Student: The target is the copper homeostasis protein cutC homolog from Nocardioides: MSVLLEVAIRSERDVPGAEEGGADRMFLTGNEGLSPDLAATSAVLRVAQVPVRVMLRLNDSFTTNGGEFTRLVGLAEEYVALGAQGVAFGFLDADLEVDVATCRELAGRLPGVPWTFHHAIDSCLDSRRAWRDLLKLPGLDAVHASGSPRGLGVGYDDLLATAQGDERAAALMLPGTDLLPEQVPWLARAGIGQFHVGVQARPGASYKAYVDSGHVRSWRLLLDS

The starting nanobody is: ELQLVESGGGLVQAGGSLTVSCAASGFTDGIVIMGWSRQAPGKERELVAAISSGGSIRYADTVKGRFTISRDNAKNTLYLQMNSLKPEDTAMYYCAAAVLESAGRYAFFAKYWGQGTQVTVSG

This is the structural model for those sequences.
């Protein structure tokens, strides 16, 4: 069984390197990890051959309000109309738990559109409750989780333990932030079947460079071994 | 960096009571929630109780009515009063804090843990 490789992209110029390198999915964000503008999104979607998920995030907060929620729904509809095959979002309540009602409502406005719960999971106070809550959400098939908001360098042991203890959570996990090649075999043995690479797919691990097909190929080969 | 130091753990008979405390020191600005988690051997860490900076309180269903969380903001100290203790409450109890932090332009809620204090309920 092939493990899914998701590659972070920022523009249409990242698409050839990601696809030639063997990405199964691309994840598009704008400046500072927020929602990309529509022109940039259109340019990506015109050339992409594999599925693209697009970030739905308008600020650094993990909460939202009625006005912002309306804007997010409109933006999601625009991304889907442009050809996005999925979106990413994540909301927490004031107690730093998954905002199930808000997530369910946004997903409900996008029937048949798969989505990723983004990195907000790592800021949840109660990880066991967070995974239980996420498992109930319709259309959710990926959770960008590193065990810590500081990435897998800090959160690896906790993420691995969660995957080993809960195979339904493991099936949703999409590890990525600061993922190291040596972590992959252990995470895959724990039941994780999808992986995200960001700056690791770029020369010098920098967003100043475009995604490089050789870097992506190296990750592809690791995941297939 | 924020430091959390637990104390007050020990051995107690079933039906008894115990209070554990957690002193927070260092960079305490930005703490938005403090709480208690516990971990029994071979089990996942689970949240027991939490209190937000605004005073909102949550409990796990397994401890509601038996445990009380409170905070002394002047001393930066968190307490967990545990009554009607059961053998199933035996665990290492960790103080936890969620802190609003930034890395470059990216804001997130970092979780900090103490080293834990052991509570053992016999009988």
């Amino acid at each position: 069984m092939s493990v899914l490789l998701e590659v972070a992209i920022r523009s249409e110029r990242d698409v050839p390197g990601a696809e030639e390198g063997g990405a199964d999915r691309m994840f598009l964000t704008g400046n500072e990890g927020l929602s990309p503008d529509l022109a940039a999104t259109s340019a990506v979607l015109r050339v992409a051959q594999v599925p693209v998920r697009v970030m739905l995030r308008l600020n650094d907060s993990f909460t939202t309000n009625g006005g912002e929620f309306t804007r997010l729904v409109g933006l999601a509809e625009e991304y889907v109309a442009l050809g996005a095959q999925g979106v990413a979002f994540g909301f927490l309540d004031a107690d730093l738990e998954v905002d199930v009602a808000t997530c369910r409502e946004l997903a409900g406005r996008l029937p048949g559109v798969p989505w990723t719960f983004h990195h907000a999971i790592d800021s949840c106070l109660d990880s066991r409750r967070a995974w239980r809550d996420l498992l109930k959400l319709p259309g959710l098939d990926a959770v960008h989780a590193s065990g810590s908001p500081r990435g897998l360098g800090v959160g690896y042991d906790d993420l691995l333990a969660t995957a080993q203890g809960d195979e339904r959570a493991a099936a949703l996990m999409l590890p990525g932030t600061d993922l190291l090649p040596e972590q992959v075999p252990w995470l895959a043995r724990a039941g994780i079947g999808q992986f995200h690479v960001g700056v690791q797919a770029r020369p010098g691990a920098s967003y100043k460079a475009y995604v490089d097909s050789g870097h992506v190929r190296s990750w592809r080969l690791l995941l297939d071994s | 960096e924020l430091q959390l130091v637990e104390s007050g753990g020990g051995l107690v008979q079933a039906g008894g009571s115990l209070t554990v405390s957690c002193a927070a020191s260092g960079f305490t600005d930005g703490i938005v929630i403090m709480g208690w988690s516990r971990q029994a051997p071979g089990k996942e860490r689970e949240l027991v109780a939490a209190i937000s900076s605004g005073g909102s309180i949550r409990y796990a269903d397994t401890v509601k009515g038996r445990f009380t969380i409170s905070r002394d903001n002047a001393k930066n100290t968190l307490y967990l009063q545990m009554n009607s203790l059961k053998p199933e409450d035996t665990a290492m109890y960790y103080c936890a804090a969620a802190v609003l932090e930034s890395a470059g332009r990216y804001a997130f809620f970092a979780k900090y843990w103490g080293q834990g204090t052991q509570v053992t309920v016999s009988g």

All structures and binding outcomes here are computed predictions, not measurements.

Would you expect Tyr106Arg/Ala107Gly, in the binder's CDR3 loop, to destabilise the complex?

Tutor: The starting design has no reliable pose, so the old contacts are unknown. Yes, the complex is likely destabilised. The variant cannot be placed either, leaving the cause unclear.

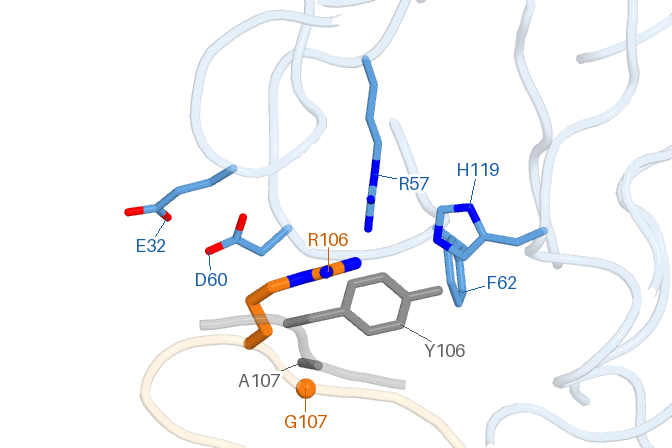
Tyr106Arg/Ala107Gly near target Glu32, Arg57 and Asp60, with old side chains gray, new ones orange and target residues blue. Only one of the repeated predictions is pictured each time, with dashes for its possible hydrogen bonds; a bond that most other predictions lack is treated as absent in the text.

Student: Again from the start, label Ile33Leu/Ala110Leu, in CDR1 and CDR3, as gain, loss or neutral for binding.

Tutor: A predicted loss, with no dependable pose to explain it. The starting design remains the current lead.

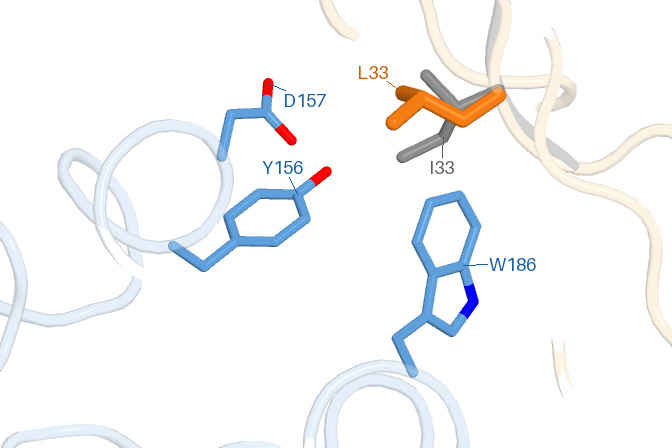
Ile33Leu near target Tyr156, Asp157 and Trp186, with the old binder overlaid on the new pose.

Student: Does Leu100Arg/Tyr106Arg/Phe109Tyr, all in CDR3, weaken binding?

Tutor: No, it greatly strengthens predicted binding and becomes the current lead. A clear pose emerges: Tyr109 rests against target Phe62, Leu96 and Ser123, its backbone hydrogen-bonding to that serine. Arg106 grazes target Asp60, while Arg100 has no steady partner. Tyr109 may anchor the loop, but no replacement is tested alone.

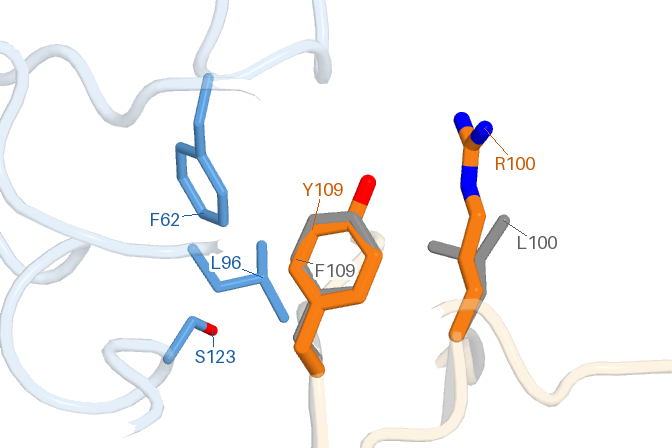
Phe109Tyr and Leu100Arg with target Phe62, Leu96 and Ser123.

Student: In CDR1, Val32 brushes target Leu96, and Ile33 lies against target Asp95, Leu96 and Leu125. True or false: Val32Leu/Ile33Gly binds less well than the current lead.

Tutor: True, predicted binding is far poorer, and the pose becomes uncertain. Glycine removes packing that this design may need, though the leucine could also matter.

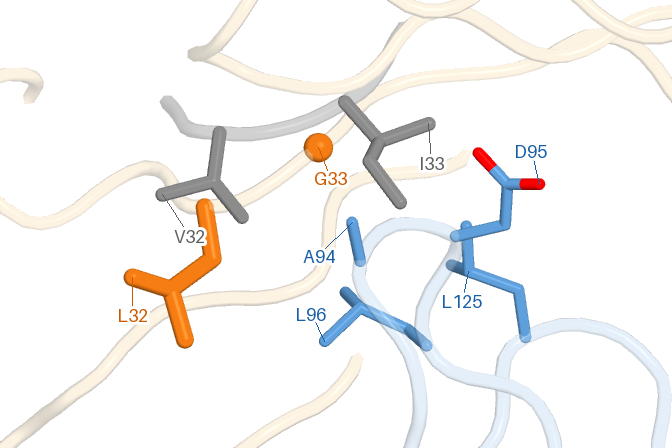
Val32Leu/Ile33Gly with target Asp95, Leu96 and Leu125.

Student: In CDR3, Glu101 forms a salt bridge with target Arg150, Arg105 forms one with target Glu32, and Arg106 skims target Asp60. Would you expect Glu101Arg/Arg105Leu/Arg106Lys to destabilise the complex?

Tutor: Yes, it is likely destabilised severely, with no convincing pose. Reversing one charge and removing another plausibly sacrifices both bridges.

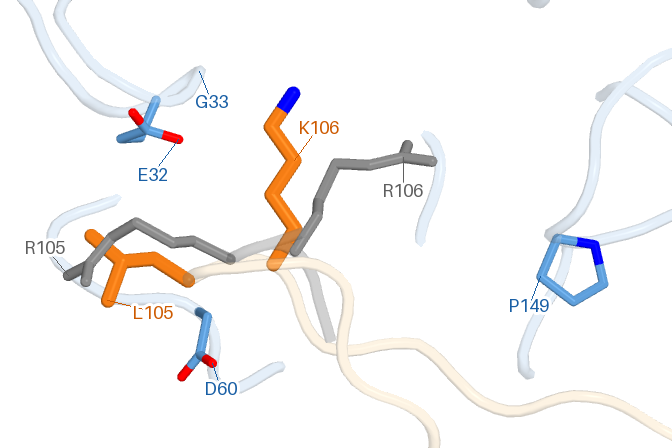
Arg105Leu and Arg106Lys with target Glu32, Asp60 and Pro149.

Student: Ile33Thr/Ser56Phe/Arg105Lys changes that packed isoleucine, that bridging arginine and a CDR2 serine just reaching target Asp95. Gain, loss or neutral?

Tutor: A large predicted loss, again without a settled pose. Polar threonine may suit the target's leucines poorly, and lysine may not reproduce arginine's geometry, but the three effects cannot be separated.

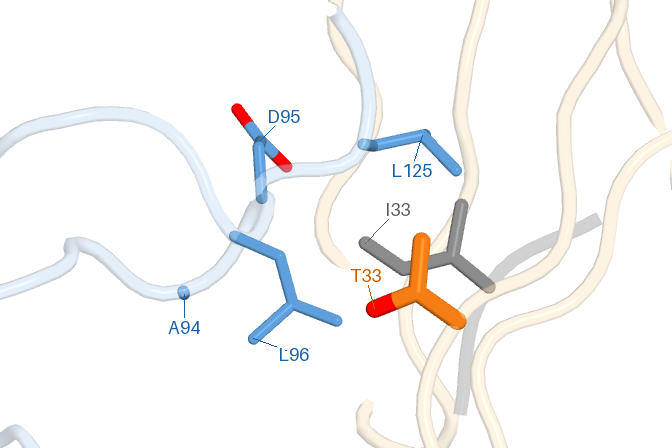
Ile33Thr with target Asp95, Leu96 and Leu125.

Student: Val32 brushes target Leu96, Ala107 lightly meets target Asp60 and Phe62, and Tyr109 covers target Phe62, Leu96 and Ser123. Does Val32Leu/Ala107Tyr/Tyr109Gln weaken binding?

Tutor: Yes, predicted binding falls sharply, and the binder cannot be reliably placed. Added bulk at 107 or altered packing at 109 could be responsible.

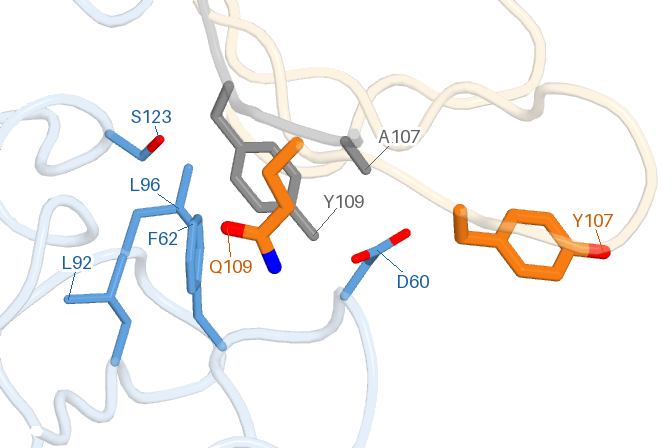
Ala107Tyr and Tyr109Gln with target Asp60, Phe62, Leu96 and Ser123.

Student: Ser52 in CDR2 has no consistent contact, and Ala110 sits at the edge of target Pro149 and Arg150. True or false: Ser52Asn/Ala110Asp binds less well than the current lead.

Tutor: False; it is predicted to bind better and becomes the current lead. Asn52 hydrogen-bonds to target Asp95. Asp110 forms a salt bridge with target Arg150, while binder Glu101 loses its own. Asparagine's extra reach and aspartate's complementary charge may both help.

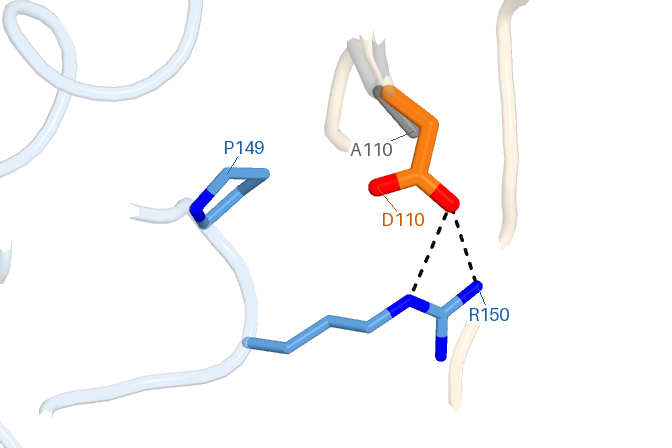
Ala110Asp with target Pro149 and Arg150.

Student: Val32 and CDR3's Ala98 only graze target Leu96, Ala98 also skims target Leu125, and Ser102 has no steady partner. Would you expect Val32Leu/Ala98Val/Ser102Thr to destabilise the complex?

Tutor: No, it is likely stabilised, and all three carry forward. Leu32 now packs against target Leu96 and Val98 against both target leucines, suggesting that larger nonpolar side chains fill this patch better. Thr102 stays unengaged. Binder Arg106 gains contacts with target Glu32 as binder Arg105 stops packing there.

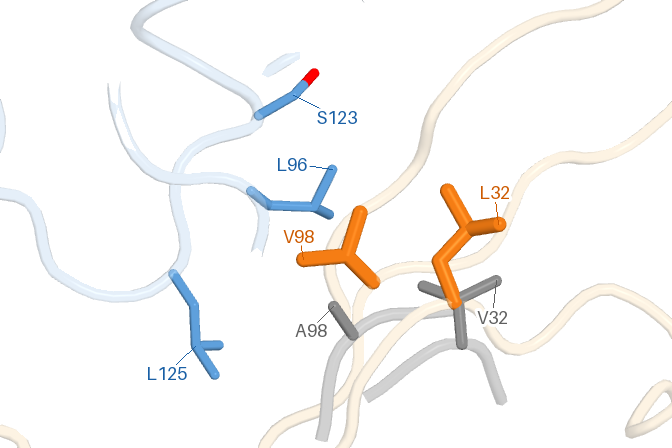
Val32Leu and Ala98Val with target Leu96, Ser123 and Leu125.

Student: Asn52 hydrogen-bonds to target Asp95. Salt bridges join CDR2's Arg58 to target Glu97, and Arg106 to target Glu32 and Asp60. Label Asn52Arg/Arg58Tyr/Arg106Phe as gain, loss or neutral.

Tutor: A large predicted loss, with no trustworthy pose. The likely reason is that uncharged rings cannot replace the arginines' salt bridges.

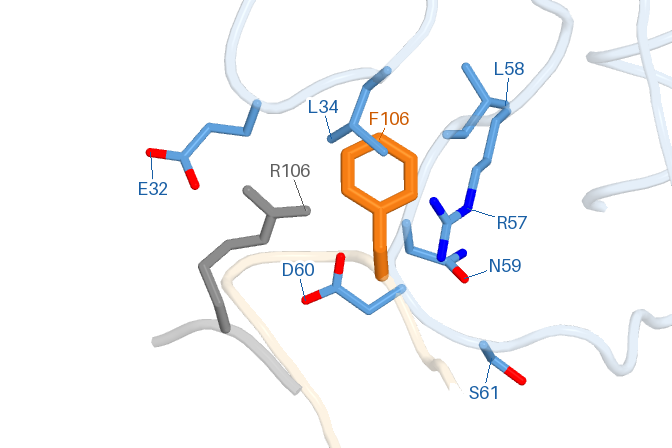
Arg106Phe near target Glu32, Arg57 and Asp60, with the variant overlaid on the earlier pose.

Student: Tyr109 packs against target Phe62 and Ser123, hydrogen-bonding to the former's backbone, while CDR3's Tyr112 just reaches target Arg150. Does Tyr109Gln/Tyr112Gln weaken binding?

Tutor: Yes, modelled binding is much weaker. Gln109 still contacts both partners, and Gln112 still grazes target Arg150, so local contacts explain little. Binder Arg106 loses its hold on target Glu32, however, suggesting a costly shift of the loop.

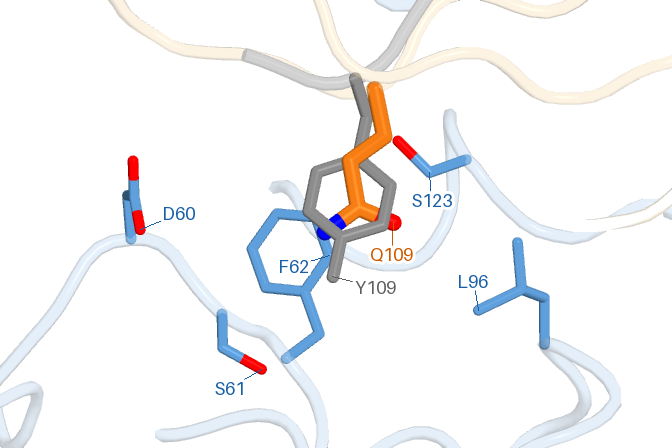
Tyr109Gln with target Asp60, Phe62 and Ser123.

Student: Ser56 brushes target Asp95, Arg106 bridges target Glu32 and Asp60, and Tyr112 skims target Arg150. True or false: Ser56Arg/Arg106Tyr/Tyr112Lys binds less well than the current lead.

Tutor: True, it is expected to bind far less well. Arg56 gains a salt bridge with target Asp95, but Tyr106 finds no lasting contact, and Lys112 brings like charge near target Arg150. Binder Leu32 and Val98 also stop packing against target Leu96. These costs probably outweigh the gain.

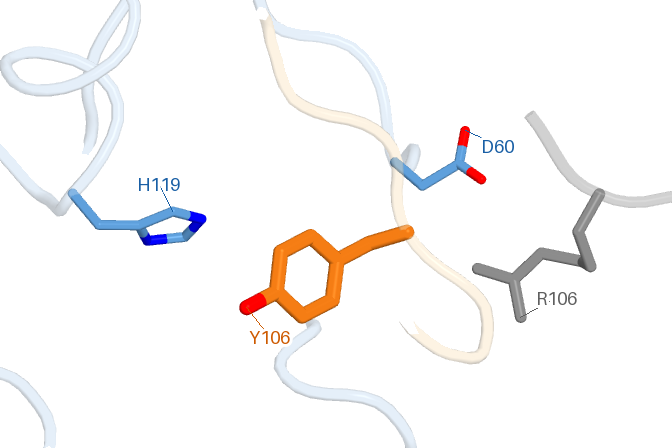
Arg106Tyr near target Asp60 and His119, with the old binder overlaid on the new pose.

Student: Ile33 still rests on target Asp95, Leu96 and Leu125, and Tyr109 on target Phe62 and Ser123. Would you expect Ile33Gly/Tyr109Asn to destabilise the complex?

Tutor: No, it is likely stabilised, making this the current lead. Gly33 scarcely touches the target, but Asn109 hydrogen-bonds to target Ser123. Binder Arg58 gains a hydrogen bond to target Asp95's backbone, and binder Lys111 settles against target Leu125. Gly33 earlier accompanied a large loss, so context seems to matter: perhaps Val98 now covers the leucine patch sufficiently.

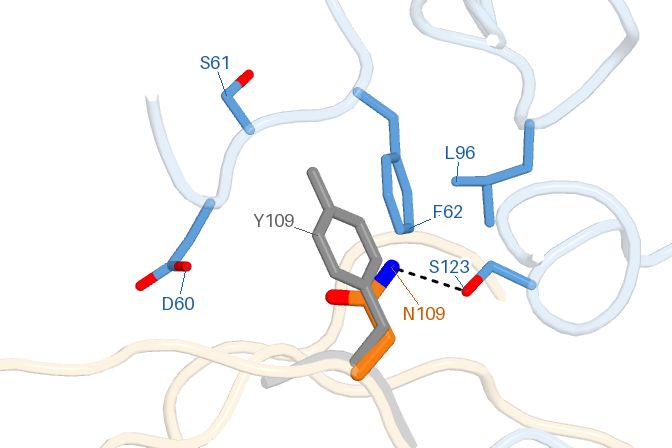
Tyr109Asn with target Phe62, Leu96 and Ser123.

Student: Leu32 contacts target Leu96, Val98 spans target Leu96, Ser123 and Leu125, and Asn109 bonds to that serine. Label Leu32Val/Val98Ala/Asn109Asp as gain, loss or neutral.

Tutor: A large predicted loss. Val32 and Ala98 pack only against target Leu96. Asp109 gains contacts around target Phe62, but binder Arg58 and Arg106 lose hydrogen bonds to the target's backbone. With glycine at 33, shrinking 32 and 98 may leave too little nonpolar packing, though the new charge could contribute.

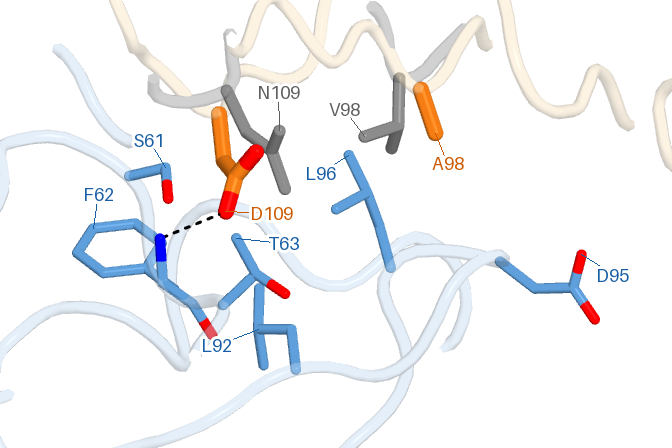
Val98Ala and Asn109Asp near target Ser61, Phe62 and Leu96, with the old binder overlaid on the new pose.

Student: Arg105 now grazes target Asp60, Ala107 packs against it and makes a backbone hydrogen bond, and Asn109 holds target Ser123. Does Arg105His/Ala107Ile/Asn109Ser weaken binding?

Tutor: Yes, predicted binding weakens. Ile107 keeps only the backbone bond, His105 has no steady contact, and binder Arg106 loses packing against target Asp60. Ser109 loses the hydrogen bond to target Ser123, perhaps because it is too short.

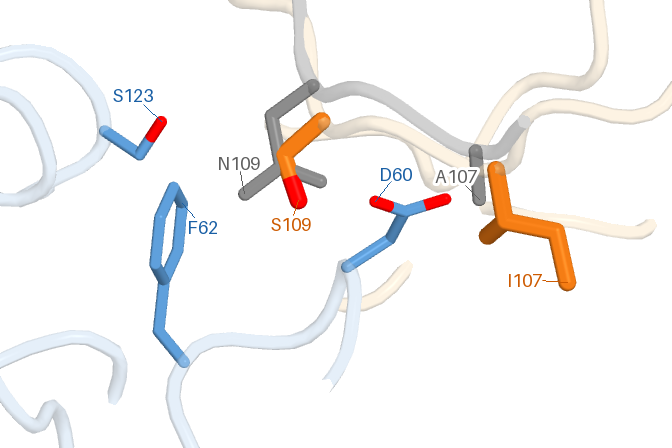
Ala107Ile and Asn109Ser with target Asp60, Phe62 and Ser123.

Student: Which design is best overall?

Tutor: The one completed by Ile33Gly/Tyr109Asn, predicted to bind far better than the start. It carries Val32Leu/Ile33Gly/Ser52Asn/Ala98Val/Leu100Arg/Ser102Thr/Tyr106Arg/Phe109Asn/Ala110Asp.

Its sequence is: ELQLVESGGGLVQAGGSLTVSCAASGFTDGILGMGWSRQAPGKERELVAAINSGGSIRYADTVKGRFTISRDNAKNTLYLQMNSLKPEDTAMYYCAAVVRETAGRRAFNDKYWGQGTQVTVSG

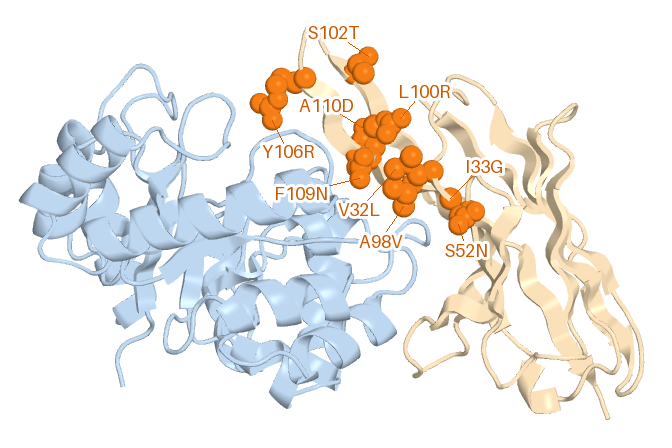
The final complex, with the target pale blue, the binder pale orange and side chains differing from the start as orange spheres.

Student: What does this target want from a binder?

Tutor: The predictions favor nonpolar side chains, Leu32 and Val98, over target Leu96 and Leu125, surrounded by complementary charges: Arg106 for target Glu32 and Asp60, Arg58 for target Glu97, Asp110 for target Arg150, and framework Glu44 and Glu46 for target Arg128. They also favor short amides, Asn52 and Asn109, hydrogen-bonding to target Asp95 and Ser123 respectively.

They disfavor replacing binder Arg106, enlarging binder Ala107, thinning the cover over the leucine patch, and placing positive charge beside target Arg150. Because replacements always come in groups, each preference remains an inference.